The binder covers the N-terminal part of an LRRCT domain-containing protein from the spider Araneus ventricosus. This surface is a short strand and its neighboring loops, with hydrophobic side chains bordered by polar ones.

Target (possibly one domain of the protein): MPRIQSLNLSNNKLSTIPDGVFSQIQHRLSNLELDDNPLNCDCGFNWLISNKPKYSWTGKCATPEKLKGKSIKDLKSNDLDSCH

Starting antibody Fv: VH: EVQLQQSGPELVQPGASVKISCKTSGYYFEFFITHWVKQSHGKSLEWIGGILPINGNTSYKQSFKDKATLTVDKSSSTAYMELNSLTSEDSAVYYCATLFLDYWGQGTLVTVSA VL: DILLTQSPAILSVSPGERVSFSCRASQSVGSNLHWFQQRINGSPRLLIEYANTLASGIPSRFSGSGSGTDFTLTINSVESEDIADYYCQQDLSEPYTFGSGTKLEIK

A model of the two together, with the target as the first chain:
Amino acid sequence: MPRIQSLNLSNNKLSTIPDGVFSQIQHRLSNLELDDNPLNCDCGFNWLISNKPKYSWTGKCATPEKLKGKSIKDLKSNDLDSCH
Amino acid sequence: EVQLQQSGPELVQPGASVKISCKTSGYYFEFFITHWVKQSHGKSLEWIGGILPINGNTSYKQSFKDKATLTVDKSSSTAYMELNSLTSEDSAVYYCATLFLDYWGQGTLVTVSA
Amino acid sequence: DILLTQSPAILSVSPGERVSFSCRASQSVGSNLHWFQQRINGSPRLLIEYANTLASGIPSRFSGSGSGTDFTLTINSVESEDIADYYCQQDLSEPYTFGSGTKLEIK
Repeated sequence: MPRIQSLNLSNNKLSTIPDGVFSQIQHRLSNLELDDNPLNCDCGFNWLISNKPKYSWTGKCATPEKLKGKSIKDLKSNDLDSCH
Repeated sequence: EVQLQQSGPELVQPGASVKISCKTSGYYFEFFITHWVKQSHGKSLEWIGGILPINGNTSYKQSFKDKATLTVDKSSSTAYMELNSLTSEDSAVYYCATLFLDYWGQGTLVTVSA
Repeated sequence: DILLTQSPAILSVSPGERVSFSCRASQSVGSNLHWFQQRINGSPRLLIEYANTLASGIPSRFSGSGSGTDFTLTINSVESEDIADYYCQQDLSEPYTFGSGTKLEIK
């Protein structure tokens, strides 16, 4: 069934999003907008790789430099430094 | 568990202002709009507006733009609504709600005397 | 503003009966139509989200259908705890709006 709920967090000063922020509503969420945030793509984003949420999302890494410009939806485990 | 705890009932005089609080817990307050809803006469539900705590952005139903002011305190995970220039038409129960209107506070009765 | 018209204003039924609540939108809301229950002295409680999806913790006797402008909430076997007011609500466009409600009574 289509879900039409979009959560727009674009154009903020977010460096990360904790695991579990969307857990209570992820079944209702269709789109998460994170464009124009200074996202730091380290192990704090491992939950995207591990949980494989059904909703779509946007946003690009600002740090570390080796990942700058990479879409967070395209992150893989070997991109993330020091994940335990 | 998600909880929204509102401040207690208010009995106020016409022309006064009131500030209702909505203290939240059990979810990430910053990331979700806190909505405010008015209920007159036990039957009518009316959306007043909402605020996104991470950036403070607000939206209001046009009829409430000069009546209500929505704010947040992120450090205490608390949302506020201030109602100004109160009249008898403002007597109602006011609710806060979040997570796409899935979780609601218990309501705050505002009674404007005469 | 999108007007939501609920009918009838009052439904009066016996326990175990099937009942349906109607909500009509003045313009299409797609599937952005939700149903709430409010018992006396209680806060609104989400029953159905996105026209037909049962909210968490809601009994399966509740169901929803429709899209666009015509929506229906159904209780397939009414229980005494279902005595309440029922509201539809749209969140496709601001201002979000609620219907005027349908009161469910038990004979």

All structures and outcomes here are computed, with effects on binding estimated from modelled interfaces and never measured. Heavy- and light-chain residues carry H: and L:, target residues have no prefix, and numbering is sequential along each chain. Each mutant is compared with the parent, the best design so far, which stays in place unless a mutant beats it.

What does H:G26Y/L:N52I do? H:G26, in CDR-H1, grazes Q24, while L:N52, in CDR-L2, has no steady contact.

Result: The mutant ranks worse. The tyrosine packs against Q24 and the isoleucine finds no partner. H:F31, H:F32 and H:L52 lose L14, F22 and L9, respectively, so contact at the rim may come at the expense of hydrophobic packing.

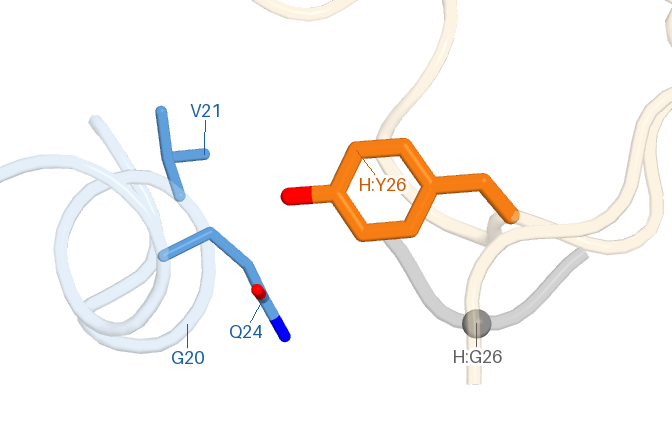
H:G26Y near G20, V21 and Q24, with the old side chain gray, the new one orange and target residues blue. Here and below, any dashes link polar atoms that lie close in one sampled model; the description keeps to bonds found in a majority of the models.

How does H:F32T/L:N52Y fare? H:F32, in CDR-H1, lies against L7, V21, F22 and I25, and L:N52 lacks a regular partner.

Result: It is strongly disfavored by the calculation, and no reliable complex emerges. Threonine is probably too small and polar for this hydrophobic patch, though the light-chain swap may contribute.

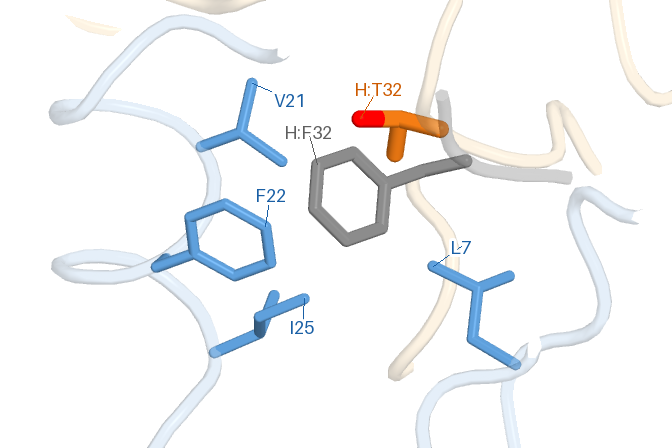
H:F32T with L7, V21, F22 and I25.

What happens with H:L52M/H:I54L in CDR-H2? H:L52 rests on L9 and H:I54 on L14.

Result: The predicted effect is positive, and this mutant becomes the parent. Methionine only brushes L9, but leucine reaches both N12 and L14, and H:Y28 gains a hydrogen bond to the D19 backbone. Leucine's shape may suit this edge better, although neither swap is tested alone.

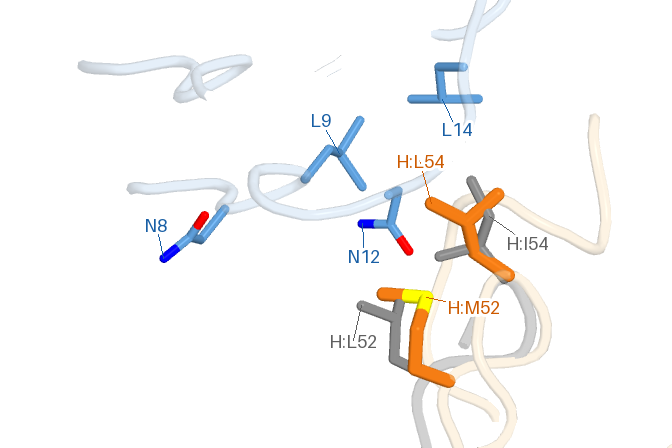
H:I54L and H:L52M with N8, L9, N12 and L14.

What comes of H:Y27L/H:F100W? H:Y27 skims Q24, and H:F100, in CDR-H3, packs against Q5 and I25.

Result: The pair is predicted to be neutral. Leucine still skims Q24, while tryptophan keeps the packing and adds a hydrogen bond to Q5. The site seems to have room for a larger ring without rewarding it.

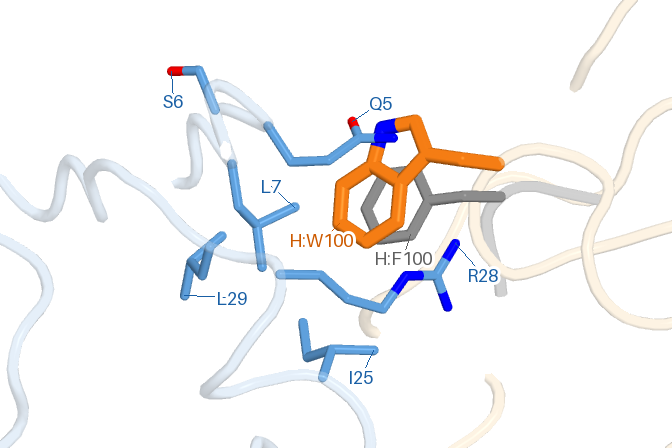
H:F100W among Q5, S6, L7, I25, R28 and L29.

Where does H:F31H/H:F100S/H:D102L/H:Y103I rank? H:F31 covers L9, L14, P18 and V21, and H:F100 covers Q5 and I25. H:D102 and H:Y103 lightly touch R28 and Q24, respectively.

Result: It comes out far behind in the prediction, with no dependable pose. Replacing both phenylalanines with more polar residues plausibly removes much of the hydrophobic contact, but the four swaps cannot be separated.

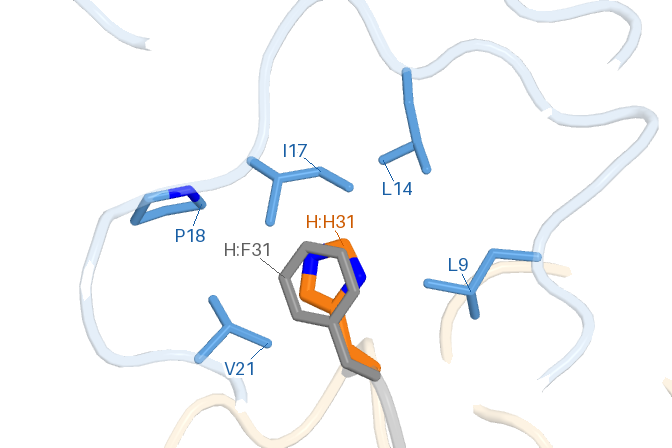
H:F31H, laid onto the parent's pose, with L9, L14, I17, P18 and V21.

What is the effect of H:L54I/H:L99I? H:L54 sits against N12 and L14, and the backbone of H:L99, in CDR-H3, hydrogen-bonds to R28.

Result: The predicted effect is negative. H:I54 keeps the same partners, but H:I99 loses the hydrogen bond and only grazes L7. The H:Y28 bond to D19 and L:E49 packing on R28 also go. These losses may outweigh the packing that H:F32 and H:M52 regain.

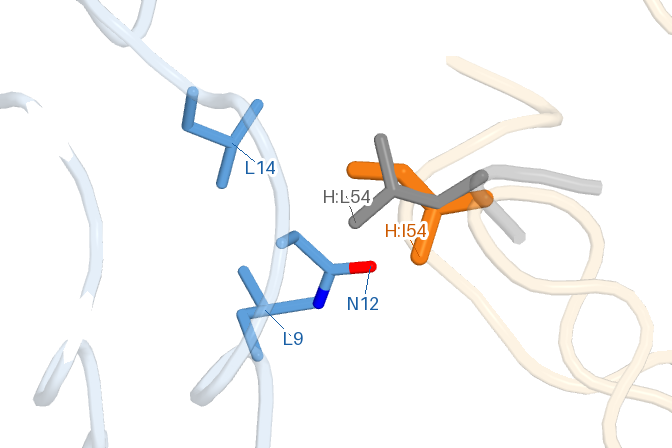
H:L54I beside L9, N12 and L14.

How does H:F32L/L:Y50R compare? H:F32 now contacts V21 and I25. L:Y50, in CDR-L2, packs against I4 and Q5 and hydrogen-bonds to Q5.

Result: The mutant ranks about level with the parent. The pose shifts, leucine holds I25, and arginine preserves the Q5 contacts. New packing by H:L99 and H:F100 on I4 may offset the losses. Leucine seems adequate at H:32, where threonine may have been too polar.

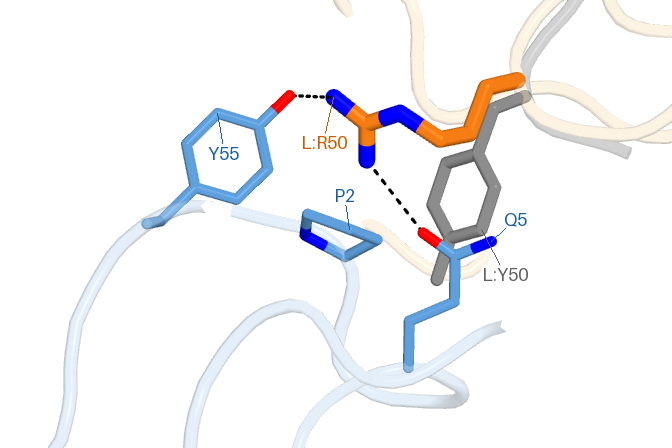
L:Y50R with P2, Q5 and Y55, the old binder laid onto the new pose.

What if neighbors trade side chains in H:L54N/H:N55L? H:L54 lies on N12 and L14, and H:N55 just reaches N12.

Result: The trade is predicted to be highly deleterious, and the model cannot place the binder with confidence. The composition is unchanged, so placement evidently matters. Asparagine at H:54 would offer L14 an amide in place of a hydrophobic partner.

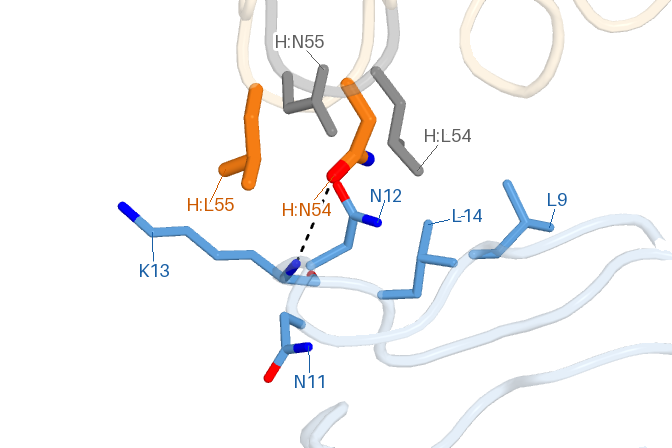
H:L54N and H:N55L with L9, N11, N12, K13 and L14.

What does H:Y28R/H:L54F bring? H:Y28, in CDR-H1, lies across P18, G20 and V21 and bonds to the D19 backbone. H:L54 contacts N12 and L14.

Result: This mutant ranks far worse and yields no trustworthy pose. Flexible, charged arginine may be a poor substitute for a flat ring on this loop, or phenylalanine may crowd the space by L14.

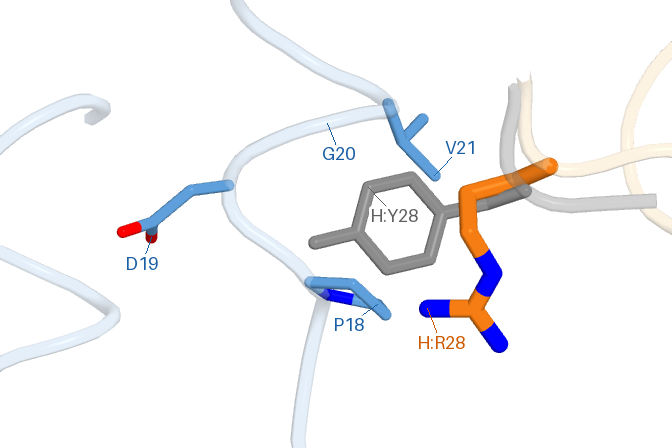
H:Y28R with P18, D19, G20 and V21.

How does the interface respond to H:F100A/L:Y96W? H:F100 packs against Q5 and I25, while L:Y96, in CDR-L3, has no lasting contact.

Result: The calculation disfavors the pair. Alanine merely brushes I4, the tryptophan finds no partner, and H:Y28 loses its bond to D19. Since tryptophan was tolerated at H:100, the missing bulk there is the likelier cause.

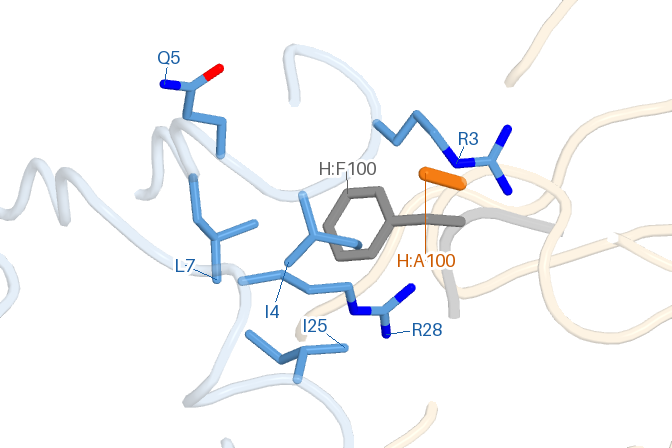
H:F100A with R3, I4, Q5, L7, I25 and R28.

What follows from H:Y27F/H:I33P in CDR-H1? H:Y27 has only slight contact with Q24, and H:I33 has no steady partner.

Result: The mutant comes out ahead in the prediction and is the new parent. H:F27 and H:P33 only graze Q24 and L7, respectively, but H:F32 regains L7 and F22, and H:L99 regains I25. Proline may hold the loop in a shape that presents H:F32 well, though its effect is not isolated.

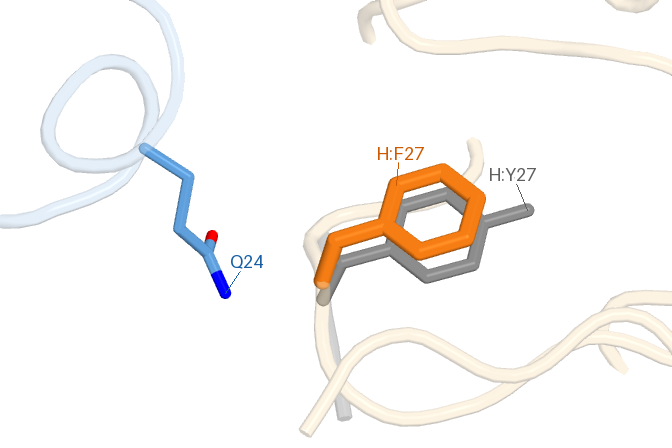
H:Y27F next to Q24.

What does H:F100A/H:D102A do to CDR-H3? In this parent, H:F100 touches Q5, I25, R28 and L29, and H:D102 packs against R28 and forms a salt bridge with it.

Result: The predicted effect is strongly negative. The pose moves, both alanines barely reach R28, and H:F32 loses L7. Removing the ring and the charge together probably leaves this loop little to grip with.

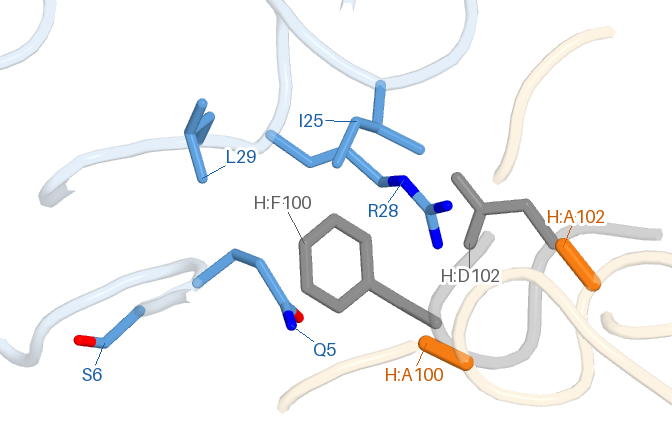
H:F100A and H:D102A with Q5, S6, I25, R28 and L29.

How does H:Y28M/H:D102Y/L:G30W/L:D91S perform? H:Y28 covers P18, G20 and V21, and L:G30, in CDR-L1, skims M1. H:D102 and L:D91, in CDR-L3, both form salt bridges with R28, and L:D91 also hydrogen-bonds to Q5.

Result: It falls behind in the prediction. Methionine misses G20, tyrosine packs on R28 without a charge, and serine has no steady contact. The tryptophan's new packing on P2 apparently cannot make up for these losses.

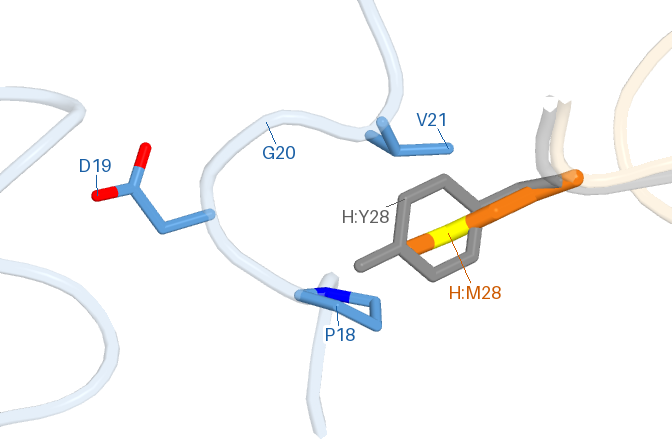
H:Y28M with P18, D19, G20 and V21.

What about H:L54I/H:L99Q? H:L54 now reaches L9 as well as N12 and L14, and H:L99 rests on I25.

Result: The swaps are predicted to be deleterious. Isoleucine loses L9, glutamine trades I25 for faint contact with S6 and L7, and the L:D91 salt bridge disappears. Both returns to isoleucine at H:54 rank worse, which hints at a preference for leucine, but both also alter H:99.

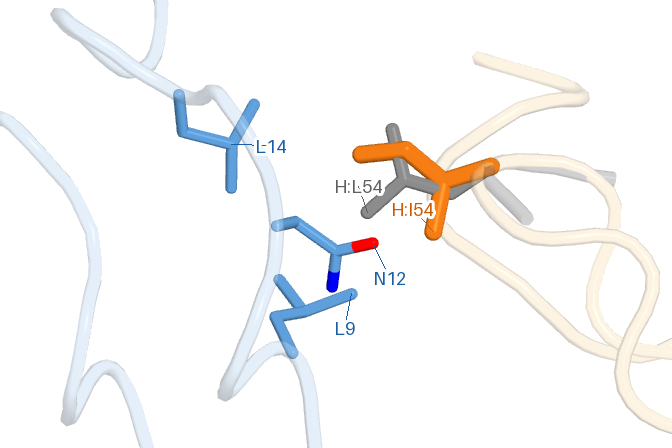
H:L54I with L9, N12 and L14.

How does H:Y28F/H:F31L/H:L101F/L:E49Q turn out? H:Y28 lies on P18, G20 and V21, H:F31 lies on L9, L14, P18 and V21, and H:L101 grazes R28. Framework residue L:E49 packs and forms a salt bridge with R28, and hydrogen-bonds to target H27.

Result: The combination is disfavored by the calculation. H:F28 loses G20, H:L31 keeps only L9 and V21, and H:F101 has no steady partner. L:Q49 still packs and hydrogen-bonds with R28, but without the charge. Thinner hydrophobic coverage and weaker charge pairing may both contribute.

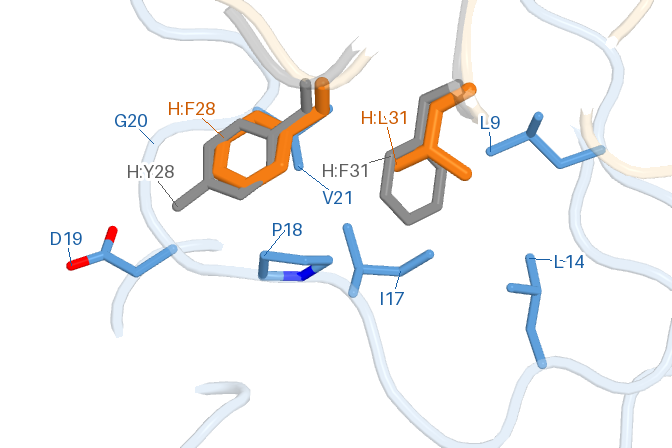
H:F31L and H:Y28F with L9, L14, I17, P18, D19, G20 and V21.

What does L:G30N/L:Y50R change? L:G30 brushes M1, while L:Y50 now packs against R3 and R28 and bonds to the R28 backbone.

Result: The prediction is essentially unchanged. Asparagine grazes P2. Arginine packs on I4 and Q5 and bonds to the backbone of target H27, perhaps offsetting the like charge it brings near R28.

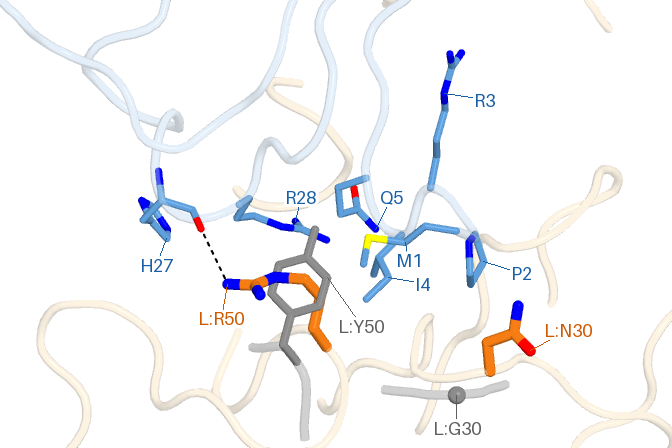
L:Y50R and L:G30N with target residues M1 through Q5, H27 and R28.

Where does H:F31T/H:F100W/H:D102I/L:Y50H land? H:F31 spans L9, L14, P18 and V21, and H:F100 spans Q5, I25, R28 and L29. H:D102 pairs with R28, and L:Y50 contacts R3 and R28.

Result: It ranks far below the parent. Threonine retains only L9, and isoleucine touches R28 without a salt bridge. Tryptophan contacts Q5 and I25, and histidine contacts I4 and Q5. With H:F100W tolerated earlier, the lost ring at H:31 is a leading suspect, though unproven.

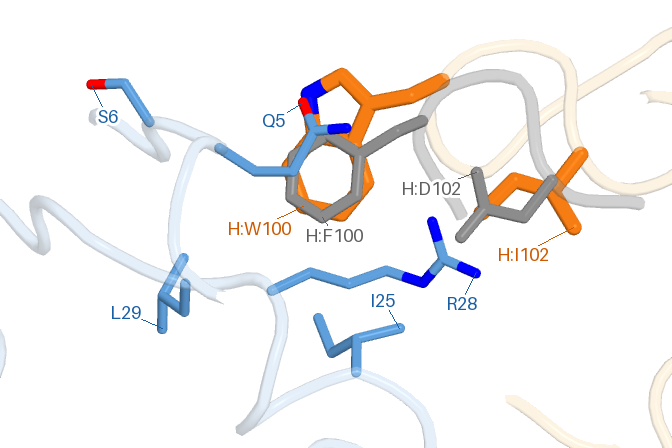
H:F100W and H:D102I with Q5, S6, I25, R28 and L29.

What is the outcome of H:N57K/H:L99P/H:D102P/L:E49W? H:N57, in CDR-H2, has no steady contact, and H:L99 packs on I25. H:D102 and L:E49 form salt bridges with R28, and L:E49 also bonds to target H27.

Result: The mutant is favored by the calculation and becomes the parent, despite losing both salt bridges. Tryptophan packs against I4, Q5 and R28, while H:K57, H:P99 and H:P102 only graze N11, Q5 and R28, respectively. H:F100 gains a backbone hydrogen bond to Q5 and packing on S6. The prolines may shape CDR-H3 against the strand while the broad indole replaces charge pairing, but no swap can be credited alone.

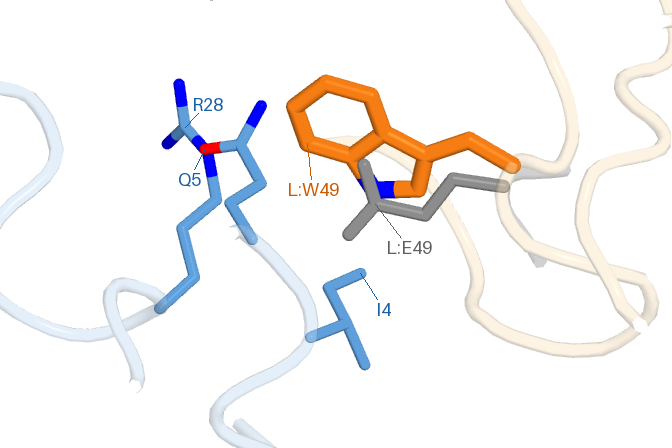
L:E49W with I4, Q5 and R28, the old binder laid onto the new pose.

That mutant is the best design overall. It ranks far better than the start, with a confidently predicted interface, and carries H:Y27F/H:I33P/H:L52M/H:I54L/H:N57K/H:L99P/H:D102P/L:E49W.

Final sequence: VH: EVQLQQSGPELVQPGASVKISCKTSGFYFEFFPTHWVKQSHGKSLEWIGGIMPLNGKTSYKQSFKDKATLTVDKSSSTAYMELNSLTSEDSAVYYCATPFLPYWGQGTLVTVSA VL: DILLTQSPAILSVSPGERVSFSCRASQSVGSNLHWFQQRINGSPRLLIWYANTLASGIPSRFSGSGSGTDFTLTINSVESEDIADYYCQQDLSEPYTFGSGTKLEIK

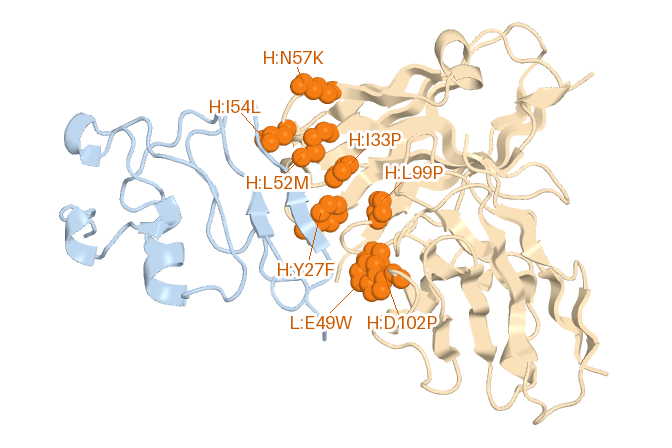
The final complex, with the target pale blue, the binder pale orange and side chains that differ from the start as orange spheres.

For this target, the predictions favor broad hydrophobic coverage from CDR-H1: tyrosine at H:28 over P18, G20 and V21, phenylalanine at H:31 over L14, I17, P18 and V21, and phenylalanine or possibly leucine at H:32 against I25. Beside N12 and L14, they favor leucine at H:54, with H:N55 hydrogen-bonding to N12.

At the strand, they favor a large aromatic at H:100. R28 can be met either by acidic side chains or, as in the best design, by tryptophan at L:49 and backbone hydrogen bonds from H:F100 and H:L101. Prolines at H:33, H:99 and H:102 accompany the gains, perhaps by shaping the loops, and L:50 accepts tyrosine or arginine.

Mutants with small or polar residues at H:31, H:32, H:54 or H:100 all rank worse, so these are the swaps to avoid, along with removing the partners of R28 without supplying new contacts. Because every mutant combines swaps, each single-position preference remains an inference.